A valine set among the glycines of a loop is the landmark of this site on a peptidyl-prolyl cis-trans isomerase from Bacteroidota, the target of an 85-residue minibinder. All structures and binding effects described here are computed, not measured.

Target: MTESGSGLRYMIYEEGNGLTAKKGILATINYSIKVITGDIVYSSRQDGPLTFIVGKGEVISGLEEGILLLNVGDKAKFIIPSHLAYGLVGDGNLIPAKTTLIYDIELLNLKQPN

Starting binder: MRRWLAGLSPEMREAVREGAGFTGPPPPSYRMPARRIERHLLKVIAVASDPDLSPAERDHLYHAIRMVYGALLAAEAEEEAEEQQ

This is the structural model for those sequences.
Amino acid sequence: MTESGSGLRYMIYEEGNGLTAKKGILATINYSIKVITGDIVYSSRQDGPLTFIVGKGEVISGLEEGILLLNVGDKAKFIIPSHLAYGLVGDGNLIPAKTTLIYDIELLNLKQPN
Amino acid sequence: MRRWLAGLSPEMREAVREGAGFTGPPPPSYRMPARRIERHLLKVIAVASDPDLSPAERDHLYHAIRMVYGALLAAEAEEEAEEQQ
């Protein structure tokens, strides 16, 4: 696994051949999210894909950084320390305070927001 | 208008206002009743008000405030639309 300067760790384990994500573009992802010592707490299998504008702060900062590394069609695993995730408070639901997360991501699509 | 907004410092109120620009569906971690998202947001605001936070911790918590407030507005809009049917 590769570690960035922020402490984000990542591995792209399946490579696509599409466009690379960038700030301002609308991204759609499949995901599964688990706490590092537990089961999956959220997944797109249950809730459907997530669509968001990259760089707008709509998702945790670890995902904001990580998505910029991906091409459409990539599958990647991210290990996200809590200061890049839900930090001192958690998410108020299934993710406790000070919890490292594992995101398993497939970048499904990129398009200009219109 | 939410009564707790009036009690925020100007800086904190601006952070909340920036989250109002979020237009997508709530992130998966905030798929819960709007009243629970609001309760969580108030907890995040309280932690973010600690004067002993480092600049990095403060920036992280303000990012969280924007994200959670955007999710709150999206959840409230969905609940309001469902009630009008």
């Amino acid at each position: 696994m590769t570690e960035s300067g922020s402490g984000l760790r990542y591995m792209i384990y399946e490579e696509g051949n599409g466009l690379t994500a960038k700030k301002g573009i609308l991204a759609t992802i499949n995901y599964s999210i688990k706490v590092i010592t537990g089961d999956i707490v959220y997944s797109s299998r249950q809730d459907g894909p997530l669509t968001f504008i990259v760089g707008k702060g709509e998702v945790i900062s670890g995902l904001e950084e990580g998505i910029l590394l991906l091409n459409v069609g990539d599958k990647a695993k991210f290990i996200i320390p809590s200061h890049l995730a839900y930090g001192l408070v958690g998410d108020g639901n299934l993710i406790p305070a000070k919890t490292t997360l594992i995101y398993d991501i497939e970048l499904l699509n990129l398009k200009q927001p219109n | 208008m939410r009564r707790w907004l009036a009690g925020l410092s100007p800086e904190m109120r601006e952070a909340v206002r920036e989250g109002a620009g979020f237009t997508g569906p709530p992130p998966p971690s905030y798929r819960m009743p709007a009243r629970r998202i609001e309760r969580h947001l108030l907890k995040v605001i309280a932690v973010a008000s600690d004067p002993d936070l480092s600049p990095a911790e403060r920036d992280h918590l303000y990012h969280a405030i924007r994200m959670v407030y955007g999710a709150l507005l999206a959840a409230e809009a969905e609940e309001e639309a469902e009630e009008q049917q």

That valine, target V89, meets H40, K43, V44 and V47 of the binder's third helix. The fourth helix lays H60, H63 and M67 against target residues that include I60, H83 and Y86. A binder loop containing F22 and P28 through M32 reaches target E58, Y42, D47 and D91, among others. Each variant is made from the best design so far and compared with it.

P28H with R31I, both in the binder loop, is predicted to be very harmful. P28 rested against target Y31, Y42 and L50, and R31 against D47. The variant has no reliable pose, so its contacts are unknown and neither mutation can be singled out.

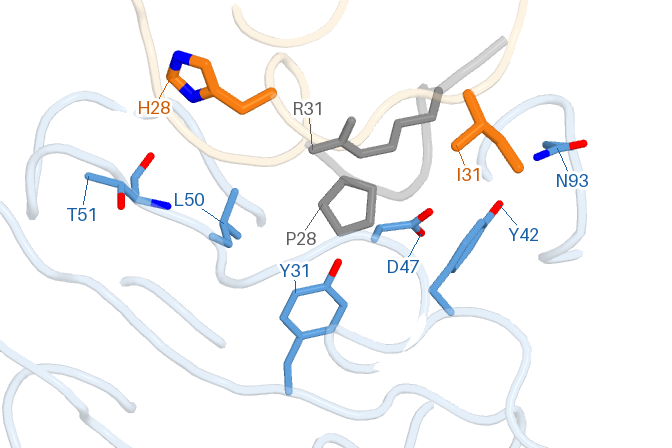
P28H and R31I laid onto the earlier pose near target Y31, Y42, D47 and L50, with old side chains gray, new ones orange and target residues blue. Throughout, dashed lines are the polar contacts of just the one model drawn; the text follows the consensus of the predictions, so the two can differ.

Y30P with H63R gives a predicted loss. Loop residue Y30 touched target Y86 and D91, while H63 touched target G57 and hydrogen-bonded to the V59 backbone. Removing either ring could matter, but the binder cannot be placed with confidence.

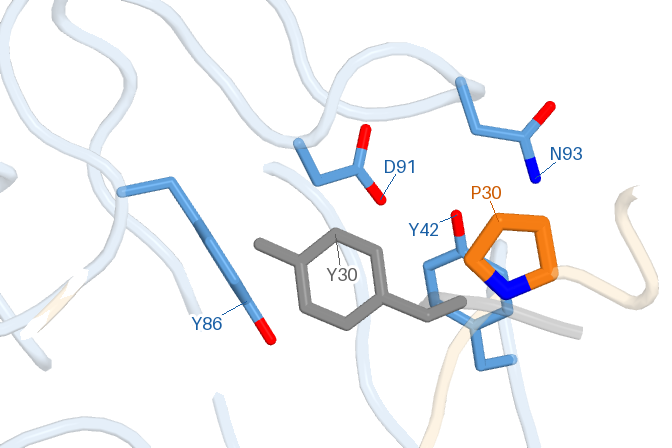
Y30P laid onto the earlier pose beside target Y42, Y86 and D91.

With R31V and K43M, predicted binding is much weaker. Both remove a positive charge, one beside target D47 and the other beside V89. Less attraction to the site's acidic residues is plausible, though no dependable pose shows it.

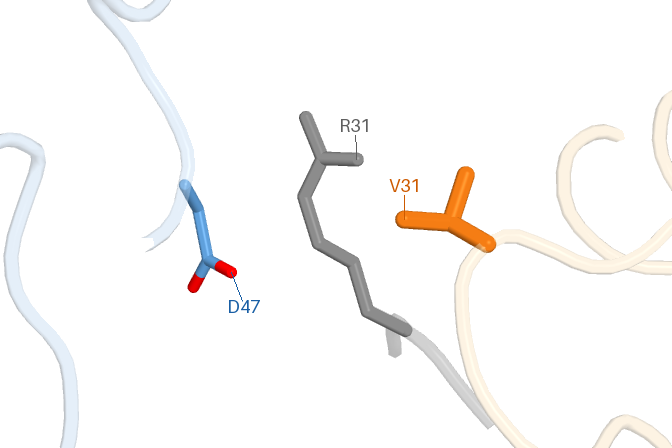
R31V superimposed on the earlier pose next to target D47.

P28A alone has a strongly negative predicted effect and leaves the pose uncertain. Proline stiffens a loop and offers a ring that suits aromatic neighbors such as target Y31 and Y42. Alanine probably gives up both advantages.

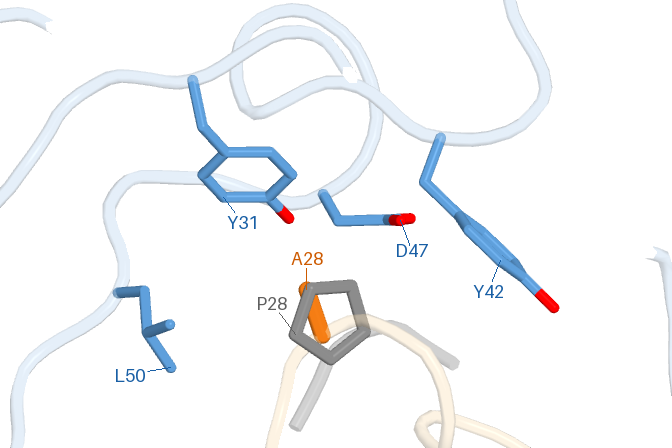
P28A with target Y31, Y42, D47 and L50.

L61G, in the fourth helix, brings a large predicted gain and is carried forward. The leucine only grazed target L88 and V89, and glycine makes no steady contact. Elsewhere, binder E57 now meets target L88, binder H63 meets I60, and binder S29 trades its Y42 contact for a hydrogen bond to D91. Binder R36 and H40 lose hydrogen bonds to target N93 and the G90 backbone, respectively. Removing bulk may let the helix settle better, despite glycine's usual cost to helix stability.

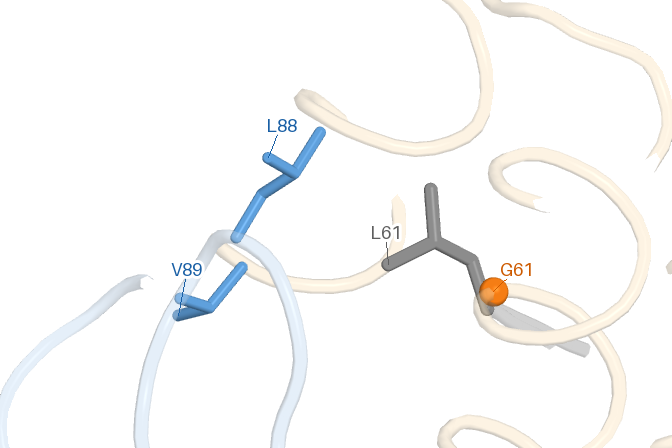
L61G opposite target L88 and V89.

H40Y, in the third helix, sharply reduces predicted binding. Tyrosine keeps histidine's contacts with target V89, D91 and G92 and adds a hydrogen bond to the G90 backbone. However, binder E57 leaves target L88, and binder H63 loses a hydrogen bond to the target S61 backbone. The larger ring may fit locally while displacing the neighboring helix.

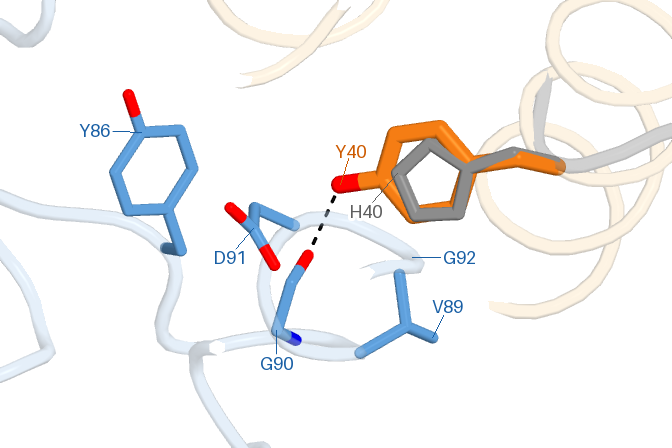
H40Y against target V89, G90, D91 and G92.

P28L with H40R is predicted to be very harmful. The proline lay against target Y31 and Y42, and the histidine against the V89 loop. Two compact rings become more flexible chains, and no trustworthy pose emerges.

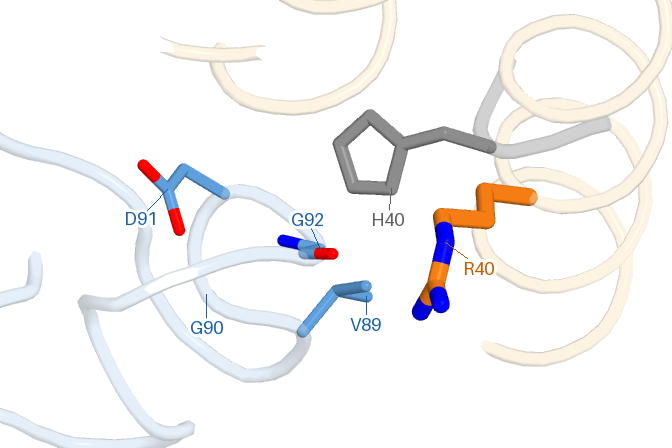
H40R beside target residues V89 through G92.

For L53W with E57A, the predicted loss is large. Binder L53, in a loop, only brushed target L88, whereas E57 leaned on it. Tryptophan might crowd that leucine, or alanine might fall short of it; the pose is too uncertain to tell.

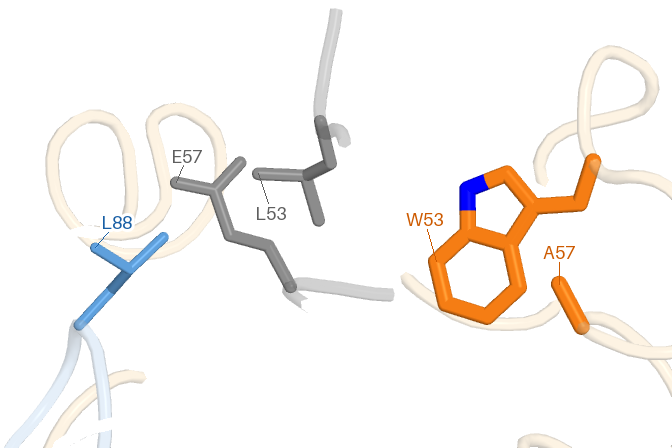
L53W and E57A laid onto the earlier pose around target L88.

F22I with H40F makes predicted binding far weaker. Binder F22 spanned target K56, G57 and E58, but isoleucine reaches only E58. F40 keeps histidine's neighbors, yet binder V44 and E57 part from target V89 and L88, and binder H60 loses its hydrogen bond to the G87 backbone. This resembles H40Y, although either mutation could be responsible.

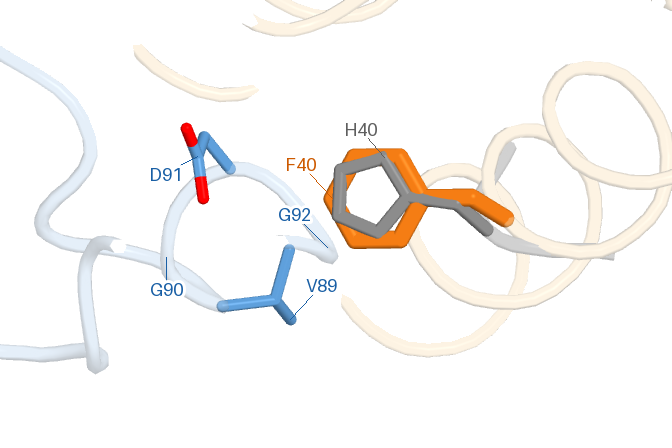
H40F with target V89, G90, D91 and G92.

The predicted effect of F22D is strongly negative. Where phenylalanine covered target K56 through E58, aspartate hardly reaches them, and binder E57 and H63 lose touch with target L88 and G57. Lost packing surface is a likely cause, perhaps compounded by repulsion from target E58.

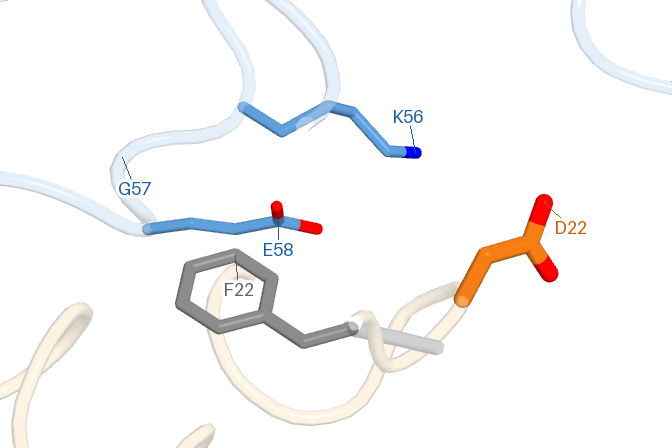
F22D near target K56, G57 and E58.

M32H with E57M greatly reduces predicted binding. The original side chains lay against target N93 and L88, respectively. Methionine would seem a reasonable partner for leucine, but without a reliable pose, contacts cannot explain the result.

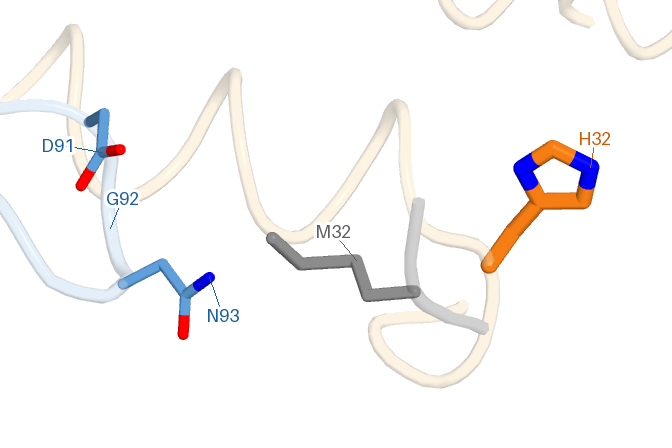
M32H superimposed on the earlier pose by target D91, G92 and N93.

P28Y with H40R produces a large predicted loss, and the binder's placement is unresolved. Bigger side chains replace those that faced target Y31 and Y42 and the V89 loop. Since alanine also fares badly at binder position 28, proline's shape probably matters more there than size alone.

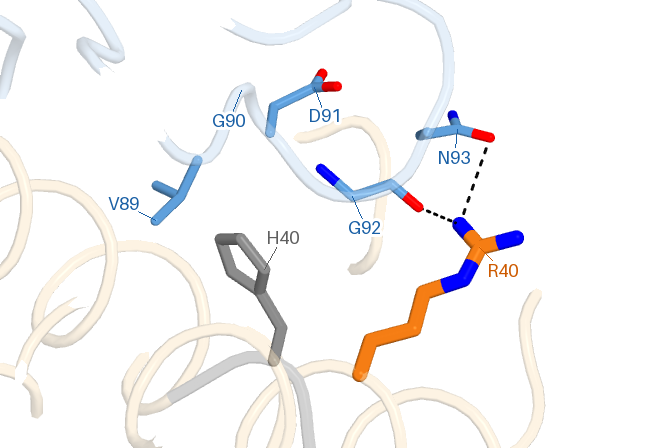
H40R alongside target residues V89 through N93.

M32Y is predicted to be harmless, but offers no clear gain and is not kept. Tyrosine retains the contact with target N93, adds G92 and hydrogen-bonds to the D91 backbone, while binder T23 engages target L26 and E58. These additions may be offset as binder F22 leaves target K56 and G57 and binder S29 loses its bond to D91.

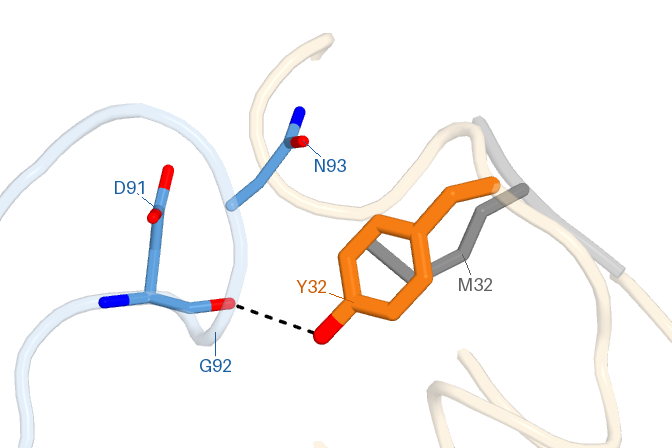
M32Y with target D91, G92 and N93.

With H60N and M67R, both in the fourth helix, predicted binding is improved, and the pair is kept. H60 touched target Y86 and G87 and bonded to the G87 backbone; N60 instead touches H83 and hydrogen-bonds to the backbone of S82, H83 and A85. An amide, both donor and acceptor, suits exposed backbone. R67 retains methionine's contacts with target E58, V59, I60 and Y86, and its charge may complement E58, though no salt bridge appears. Binder A56 also gains target H83, while binder S29 and H63 lose hydrogen bonds to target Y86 and S61. The credit cannot be divided between the mutations.

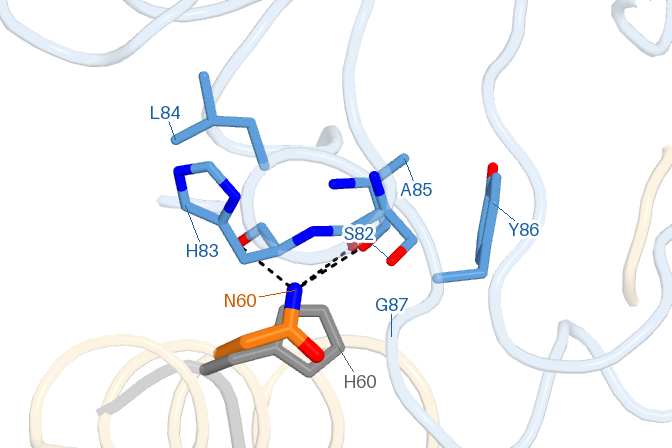
H60N among target residues S82 through G87.

F22Y with S29N is predicted to be helpful, and both join the best design so far. Y22 keeps an aromatic ring on target E58, though not on K56 or G57. S29 merely touched target D91, whereas N29 hydrogen-bonds to Y86 and D91 and rests on Y42. Binder Y30 and R36 gain hydrogen bonds to the target D91 backbone and N93, respectively, as binder P28 leaves Y42. The longer amide may tie the loop down, but it is not tested alone.

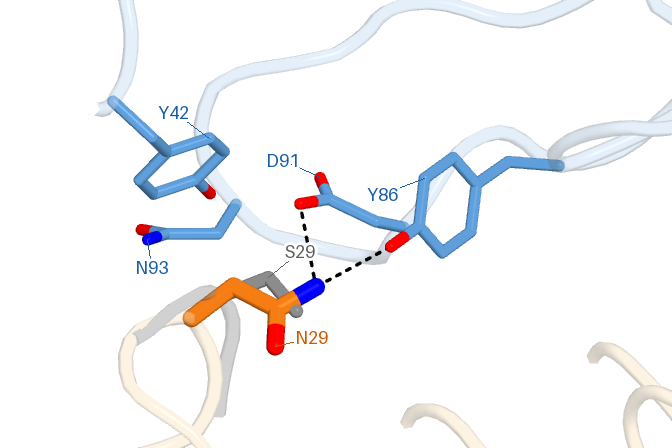
S29N with target Y42, Y86, D91 and N93.

V47I with R67M leaves predicted binding much weaker. Isoleucine touches target L88 and V89 just as valine did, while methionine keeps V59 and Y86 but exchanges E58 for I60. Binder N29 and H40 lose hydrogen bonds to target D91, and binder K43 leaves V89. Crowding at that loop, loss of charge near E58, or both could be responsible.

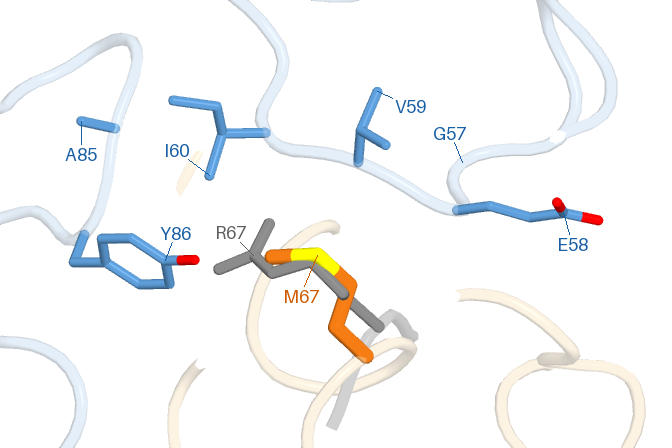
R67M facing target E58, V59, I60 and Y86.

The best design overall carries F22Y, S29N, H60N, L61G and M67R. Its predicted binding is much stronger than that of the starting binder, and its interface is modelled with confidence.

Final binder: MRRWLAGLSPEMREAVREGAGYTGPPPPNYRMPARRIERHLLKVIAVASDPDLSPAERDNGYHAIRRVYGALLAAEAEEEAEEQQ

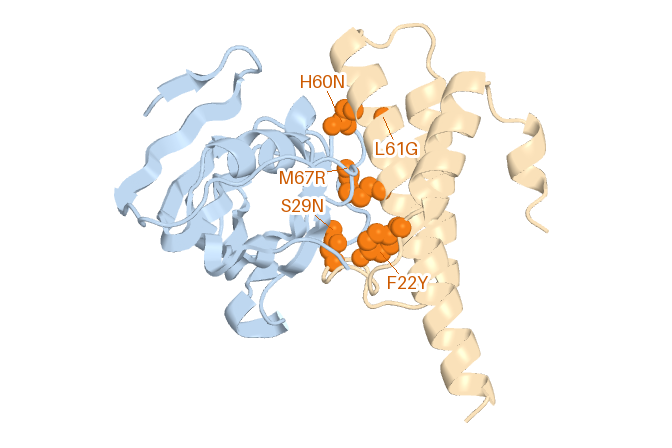
The final complex, with the target pale blue, the binder pale orange and side chains that differ from the start as orange spheres.

The predictions favor a binder that surrounds target L88 and V89 without crowding them, using H40, K43, V44, V47 and E57, with glycine at position 61. They favor asparagines at binder positions 60 and 29, the first for the target backbone around H83 and the second for target Y86 and D91, although each comes with a companion mutation. Near target E58, the preferred binder has an aromatic ring at 22 and arginine at 67. Its loop keeps P28, now against target D47 and L50, Y30 against D91, and R31 in a salt bridge with D47.

The clearest things to avoid in the binder, each seen alone, are alanine for the proline at 28, aspartate at 22 and tyrosine at 40. Other replacements at those positions also bring predicted losses, but only in pairs. A new local hydrogen bond is no guarantee of a predicted gain when contacts elsewhere are given up for it.